# Reading the interface of an ApaG minibinder

Our target is the Co2+/Mg2+ efflux protein ApaG from Lewinellaceae.

Target sequence: MVSLTTQDIRVSAESMYQRQYSVPAKRQYVYAYRIRIGNEGNVPVQLLSRTWEVIDGTGARRLVEGEGVVGRQPVIMPGQFHEYTSWVQFETPIGAMKGNYVMQRTGQFKEGEFFEVKVPKFVHVAPELLN

Starting minibinder sequence: MREDAEYTARYPDGVARYALGYEPTPDGVRVHYNVRVVRNGRVAVANFAVEFPEDTEESRAGLREVLEALAEHLRERLSR

Folding the sequences together gives this model.
């Protein structure tokens, strides 16, 4: 699990190869990924949107953007975290993702203050590639 | 196959070496990857090959990012 902290928001990422949903003979490699977003600051924050850069095993990149995560825009109170799982498919047995969230602080900073929180780059790798 | 590119990342407890070899194919290029990570005297290695239609500066940059993420993953495995 890799982790990165931006302005008191800690983001951790972990990839989990999904053998039951992968079909290598058809170039289908499926990974679940778990994201944990911890608020180590003093004010509530709300996750508004995400941006992903998805890089496959050929080096090709694609951008994925959207509101919220898994249909939600969670508010994360100080000292608490939000955790979600999502999925990605590659045509290669390896790839990587990196990205960011747009967050908004509430409370003392009044609504309207926006900032970006980085998601650390992490690998998706089929176990067969590892010694 | 010849190694066509290699690079090294150094850190206090070890080193990661990435080697890439490129081989032409009828429909594009086959790239062979060798990633070797040493951490606190322990070694992890990954080897694989991927075919893609064209070798460009952009695709090479993307591959480098993926290999960097893989090396960090191997480093994490060696900390267990």

Every structure and binding effect we discuss is inferred by computation, not observed in an experiment.

## Around the target's Gly57 and Gly59

In trial 1, the binder gets histidine in place of Tyr33, on its third strand, and tryptophan in place of Gly62, on its helix. Predicted affinity falls sharply. Tyr33 hydrogen-bonds to the backbone of target Gly57, which histidine only grazes. Tryptophan spreads over target Glu53, Ile55, Gly59, Arg61 and Lys98, and binder Glu65 loses its salt bridge to Arg61. The ring may crowd this charged patch, but either substitution could be responsible. We keep the starting design.

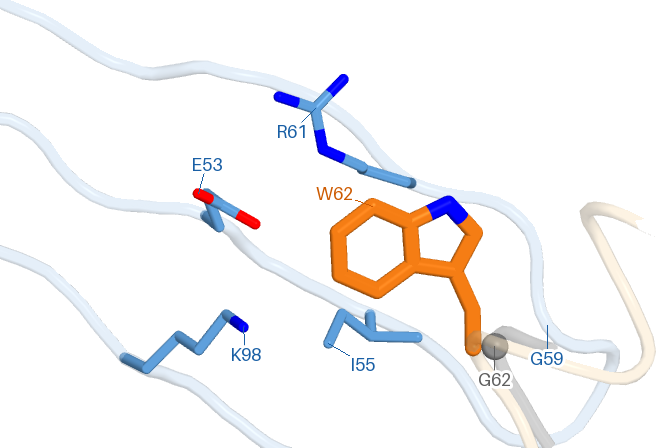
Tryptophan in place of Gly62 beside target Glu53, Ile55, Gly59, Arg61 and Lys98, with the old residue gray, the new one orange and the target's residues blue. These views use one predicted model apiece and draw its polar contacts as dashes; some don't hold up in repeat predictions, and the text doesn't count them.

Trial 2 puts asparagine in place of Gly62 and aspartate in place of Glu65. This design is predicted to bind better. Where glycine hardly reaches the target, asparagine hydrogen-bonds to the Gly59 backbone and rests against Arg61. The shorter aspartate keeps salt bridges to target Lys98 and Lys121 and no longer sits near the like charge of Glu53. Either gain might outweigh the loss, in this model, of the Arg61 salt bridge and hydrogen bonds to target Gly57 and Asn131. We carry both substitutions forward.

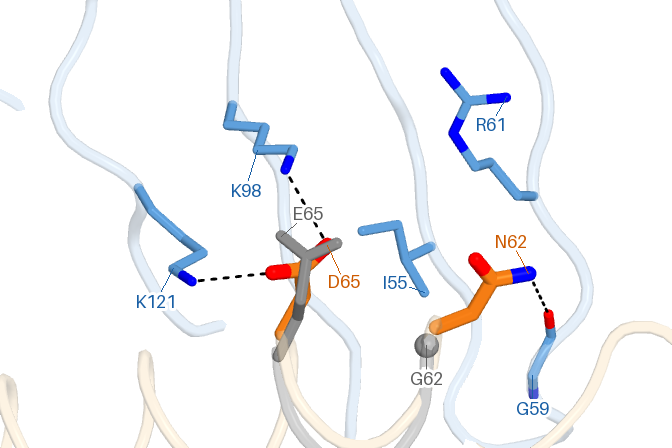
Asparagine in place of Gly62 and aspartate in place of Glu65, with target Ile55, Gly59, Arg61, Lys98 and Lys121.

For trial 3, we have alanine in place of Phe52, on the fourth strand, and serine in place of Leu63, on the helix. Predicted affinity rises. Alanine still meets target Thr58, while serine trades leucine's nonpolar contact for a hydrogen bond to the target's Gly59 backbone. Binder Tyr33 regains its bond to target Gly57, and the backbone of binder Glu51 bonds to target Arg27. Perhaps smaller side chains let this region settle closer. Both substitutions join the best design so far.

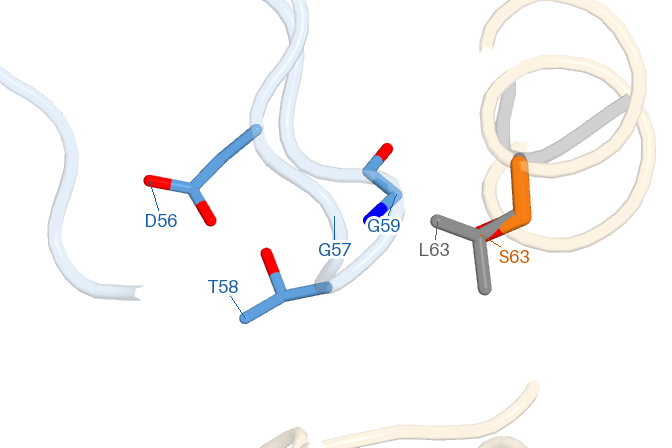
Serine in place of Leu63, beside target Asp56, Gly57, Thr58 and Gly59.

## The target's Ile94 patch and C terminus

Trial 4 brings alanine in place of Val45, on the fourth strand, and arginine in place of Leu70, on the helix. The result is a far poorer predicted binder. Leu70 lies against target Ile94, and arginine pushes a charge among Ile94, Val123 and Val125, none of which can compensate it. That is the likelier cost, although alanine also gives up valine's backbone hydrogen bond with target Asn131.

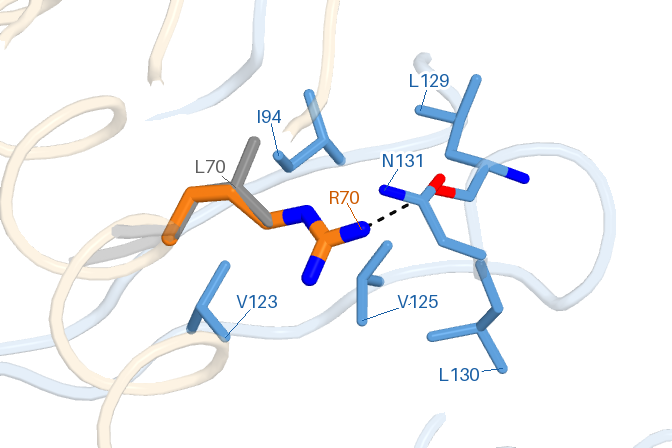
Arginine in place of Leu70, with target Ile94, Val123, Val125 and Leu129.

In trial 5, we see methionine in place of both Leu74 and Arg80. Predicted affinity is essentially unchanged. Late in the helix, Met74 makes fuller contact with target Leu130 than leucine does, while the binder's terminal residue has no lasting contact in either form. Added contact need not be an advantage, and neither substitution is kept.

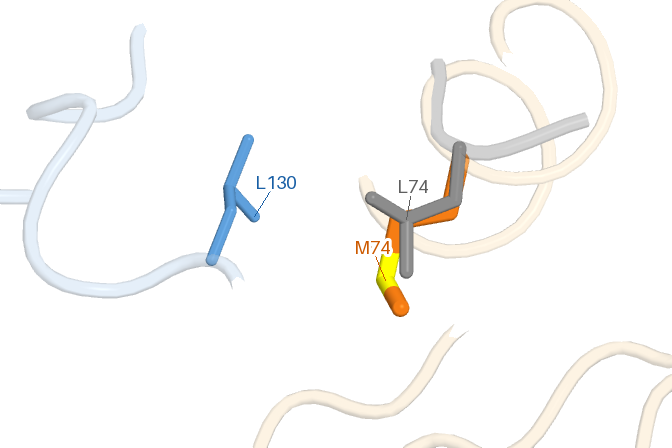
Methionine in place of Leu74, next to target Leu130.

Now take trial 6, with leucine in place of Ala52 and arginine in place of Val66. It is predicted to bind much worse. The variant has no reliable modelled arrangement, so we can reason only from the old contacts. Ala52 touches target Thr58, and Val66 nestles against target Ile55, Ile94 and Gly95. A long, charged side chain plausibly fits badly there, though leucine may contribute too.

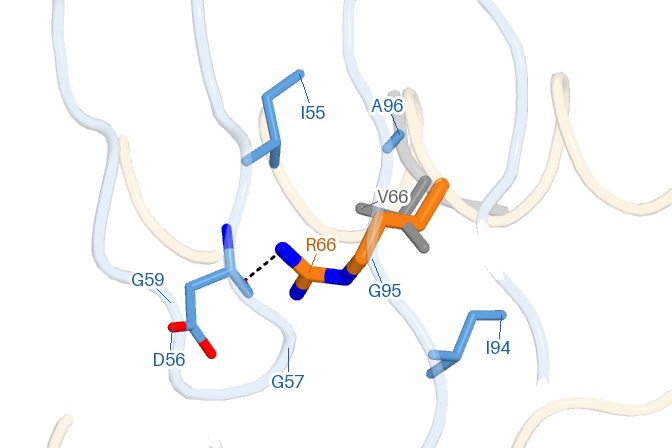
Arginine in place of Val66, with target Ile55, Gly57, Ile94, Gly95 and Ala96.

Trial 7 stays on the fourth strand, with methionine in place of Asn47 and leucine in place of Val50. Predicted affinity holds about level. Methionine loses only a glancing contact with target Leu129. Leucine meets target Gly57 and Pro93 instead of Thr92, while hydrogen bonds to target Arg27 and Lys121 disappear elsewhere. It looks like an even exchange, and the best design so far stands.

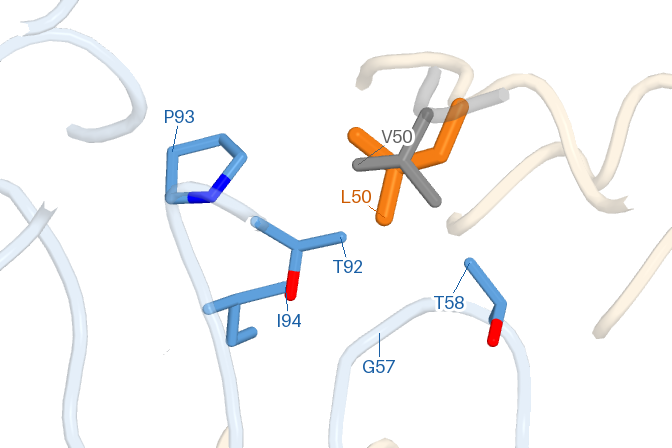
Leucine in place of Val50, near target Gly57, Thr58, Thr92, Pro93 and Ile94.

On the same strand, trial 8 has serine in place of Val45 and tryptophan in place of Phe48. The pair is computed to be unfavorable. Serine adds hydrogen bonding to target Asn131, and tryptophan keeps phenylalanine's partners, target Ile94 and Leu129. Farther away, however, the binder loses bonds to target Arg27 and Gly59 and a contact with Thr58. The larger ring may shift the strand, but we cannot separate the substitutions.

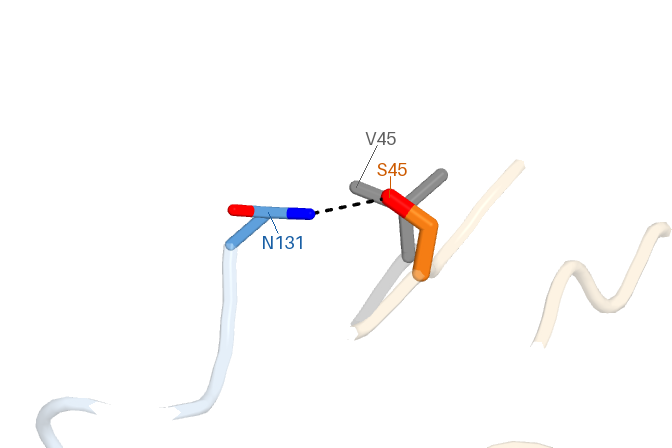
Serine in place of Val45, beside target Asn131.

## The polar rim near the target's Arg27 and Arg61

Trial 9 introduces glutamate in place of Val50 and valine in place of Asp65. The design is predicted to bind about as well as the best so far, which we retain. Glutamate forms a salt bridge to target Arg27. Valine stays against target Ile55 and Lys121 but forfeits aspartate's salt bridges to Arg61, Lys98 and Lys121. Gain and loss may cancel, or these charge pairs may simply contribute little.

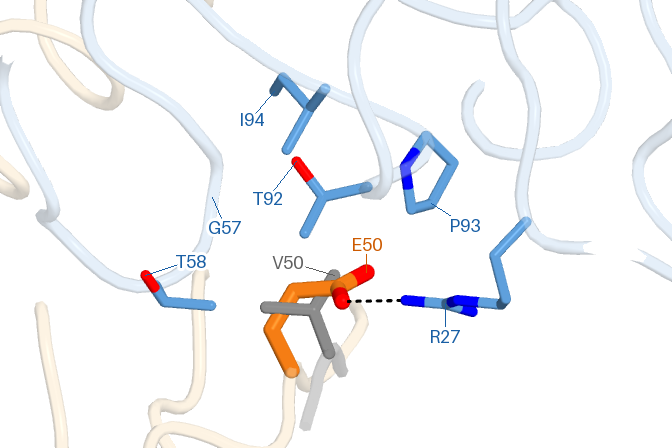
Glutamate in place of Val50, with target Arg27, Gly57, Thr92 and Pro93.

With alanine in place of Val50 and serine in place of Asn62, trial 10 gives much lower predicted affinity. Alanine still touches target Thr92, and serine preserves the hydrogen bonds to target Gly59 and Arg61. What goes is asparagine's packing against Arg61, along with binder Ser63's bond to Gly59. Shrinking both side chains may loosen the fit, though these modest changes don't fully explain so large a fall.

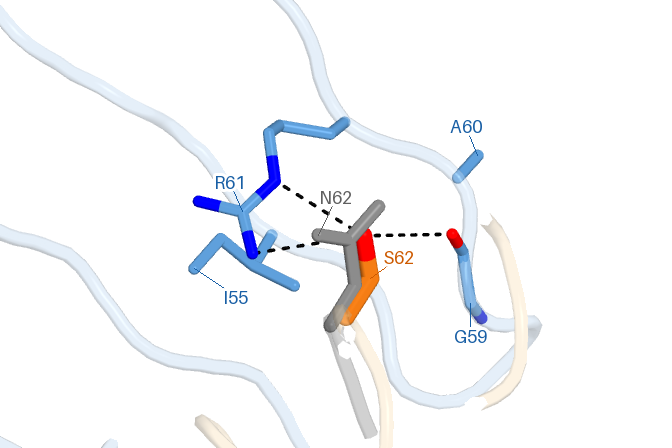
Serine in place of Asn62, near target Ile55, Gly59, Ala60 and Arg61.

Early in the helix, trial 11 sets asparagine in place of Ser59 and glutamine in place of Ser63. This is computed to be neutral, and both serines stay. Asparagine touches target Gly59 as serine does, while glutamine moves the hydrogen bond from the target's Gly59 backbone to that of Thr58. Binder position 63 apparently tolerates a longer polar side chain that still finds backbone.

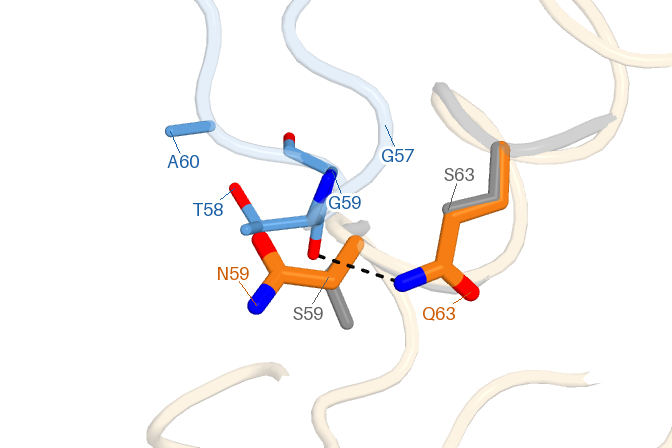
Asparagine in place of Ser59 and glutamine in place of Ser63, along target Gly57, Thr58, Gly59 and Ala60.

## Along the helix toward the target's termini

Trial 12 combines isoleucine in place of Glu72 with methionine in place of Leu74. Predicted affinity scarcely moves. Isoleucine, like glutamate, only brushes target Val2. Methionine again leans on target Leu130, and binder Asp65 loses a backbone hydrogen bond with target Lys121. Extra nonpolar surface seems to offer little out here, so nothing is carried forward.

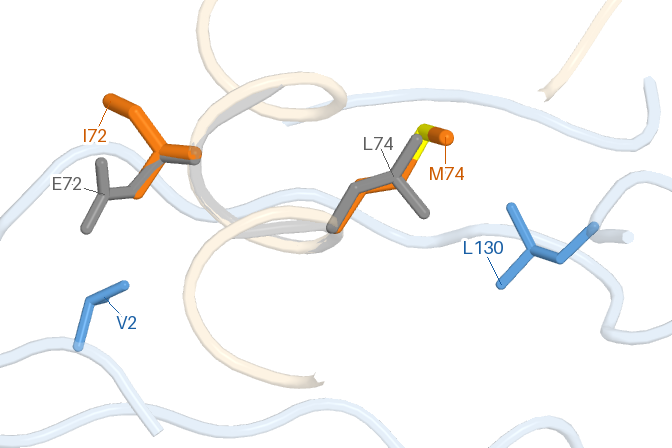
Isoleucine in place of Glu72 and methionine in place of Leu74, with target Val2 and Leu130.

In trial 13, aspartate in place of Asn40 comes with glutamate in place of Asp65. We get a comparable predicted binder and keep neither substitution. Binder position 40 sits in a loop with no persistent target contact. Glutamate pairs with target Lys98 and Lys121, but loses Arg61 and approaches Glu53 again. That cautions us against crediting aspartate alone for trial 2.

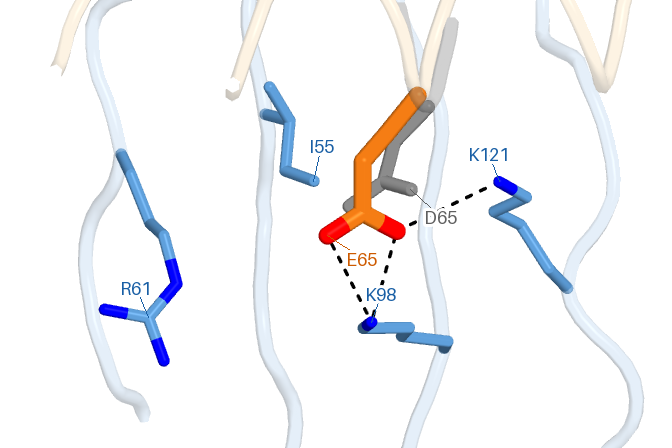
Glutamate in place of Asp65, among target Ile55, Arg61, Lys98 and Lys121.

At the helix's far end, trial 14 has aspartate in place of Glu76 and phenylalanine in place of Arg77. There is no appreciable change in predicted affinity. Aspartate gains a hydrogen bond to the backbone of target Met1, while phenylalanine loses arginine's faint contact with target Leu130. These positions look peripheral, and both remain as they are.

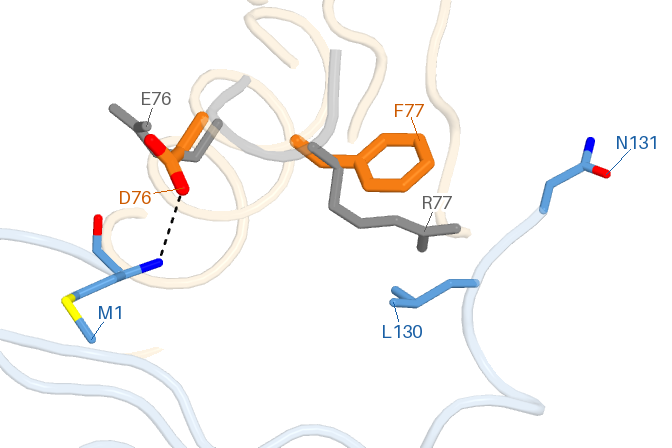
Aspartate in place of Glu76 and phenylalanine in place of Arg77, near target Met1, Leu130 and Asn131.

## The binder's strands and the helix beside them

Trial 15 puts methionine in place of Phe48 and lysine in place of Leu70. Predicted affinity falls. Methionine keeps target Ile94 and reaches Pro93 and Val125, but leaves Leu129. Lysine brings a charge against target Ile94 and Val123, and hydrogen bonds made by binder Ser63 and Asp65 are lost. As in trial 4, a charge on nonpolar surface is suspect, although removing the aromatic ring may also matter.

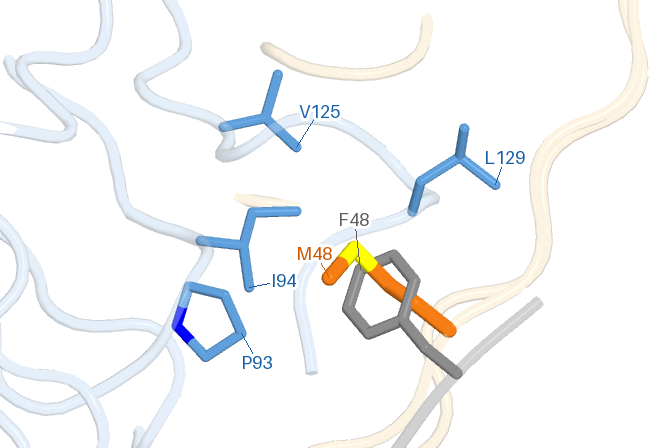
Methionine in place of Phe48, with target Pro93, Ile94, Val125 and Leu129.

For trial 16, the fourth strand takes methionine in place of Val45 and asparagine in place of Glu51. The variant is predicted to bind no better and no worse, and is set aside. Methionine preserves the bond to target Asn131, which runs between backbones and needs no particular side-chain group. Asparagine loses the backbone bond to target Arg27, suggesting that this one is dispensable.

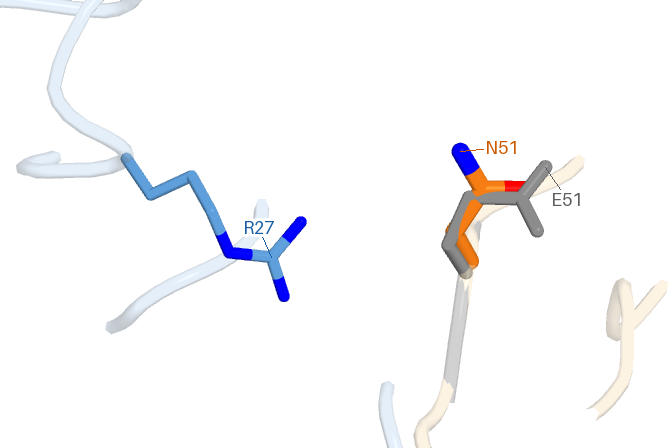
Asparagine in place of Glu51, beside target Arg27.

Trial 17, with tryptophan in place of Leu74 and methionine in place of Glu76, yields a poorer predicted binder. Both old residues only skim the target, whereas tryptophan presses against its Leu130 and methionine reaches its Val2. The contacts don't explain the loss. Since methionine at binder position 74 and aspartate at 76 are tolerated, the ring's bulk or the missing negative charge are possibilities.

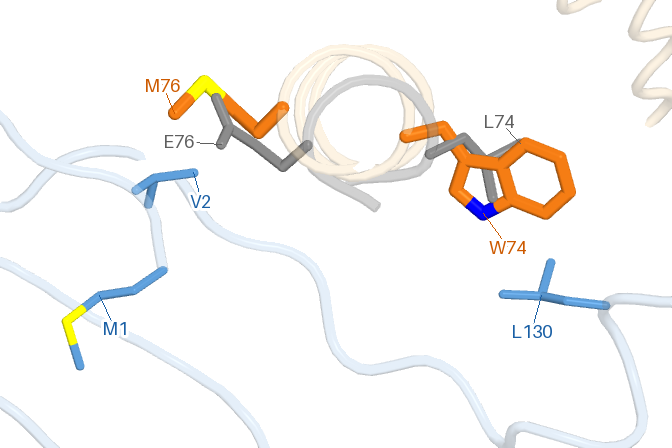
Tryptophan in place of Leu74 and methionine in place of Glu76, with target Met1, Val2 and Leu130.

Trial 18 pairs phenylalanine in place of Tyr33 with glutamate in place of Asp65. Predicted affinity stays about the same. Without a hydroxyl, phenylalanine cannot hydrogen-bond to target Gly57, but its ring remains there and binder Ser63 bonds to that backbone instead. Glutamate keeps the target's Lys98 and Lys121 as partners but loses Arg61. So the missing tyrosine bond alone probably doesn't account for trial 1.

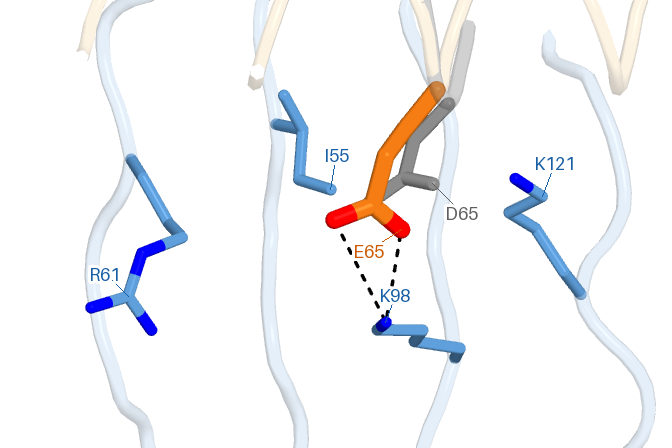
Glutamate in place of Asp65, shown with target Ile55, Arg61, Lys98 and Lys121.

## The whole interface

The best design overall comes from trial 3, and it is predicted to bind far better than the start. It carries alanine in place of Phe52, asparagine in place of Gly62, serine in place of Leu63 and aspartate in place of Glu65.

Final sequence: MREDAEYTARYPDGVARYALGYEPTPDGVRVHYNVRVVRNGRVAVANFAVEAPEDTEESRANSRDVLEALAEHLRERLSR

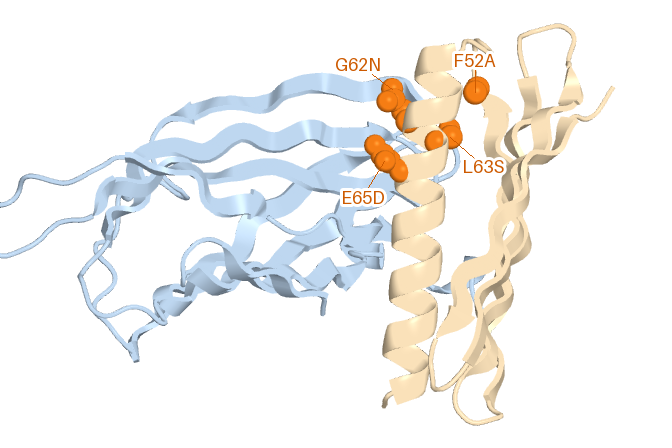
The final complex, with the target pale blue, the binder pale orange and the side chains that differ from the start as orange spheres.

So what does ApaG want from a binder? Our substitutions come in pairs, so the roles of single positions are inferences. The predictions favor a nonpolar center, with binder Phe48, Val66 and Leu70 covering target Ile94 and its neighbors. Beside it, they favor polar side chains that bond to the backbone around target Gly59: asparagine at binder position 62, and serine or glutamine at 63. These go with a small alanine at 52 and tyrosine or phenylalanine at 33. Either acidic residue at 65 suits the target's lysines, though that charge can go when position 50 becomes glutamate.

The predictions disfavor variants with positive charge at binder position 66 or 70, a replacement for Phe48, tryptophan at 62, or smaller side chains at 50 and 62 together. Added contact at the far end of the helix brings no predicted gain. What they favor is an intact nonpolar center with well-fitted hydrogen bonds along its edge.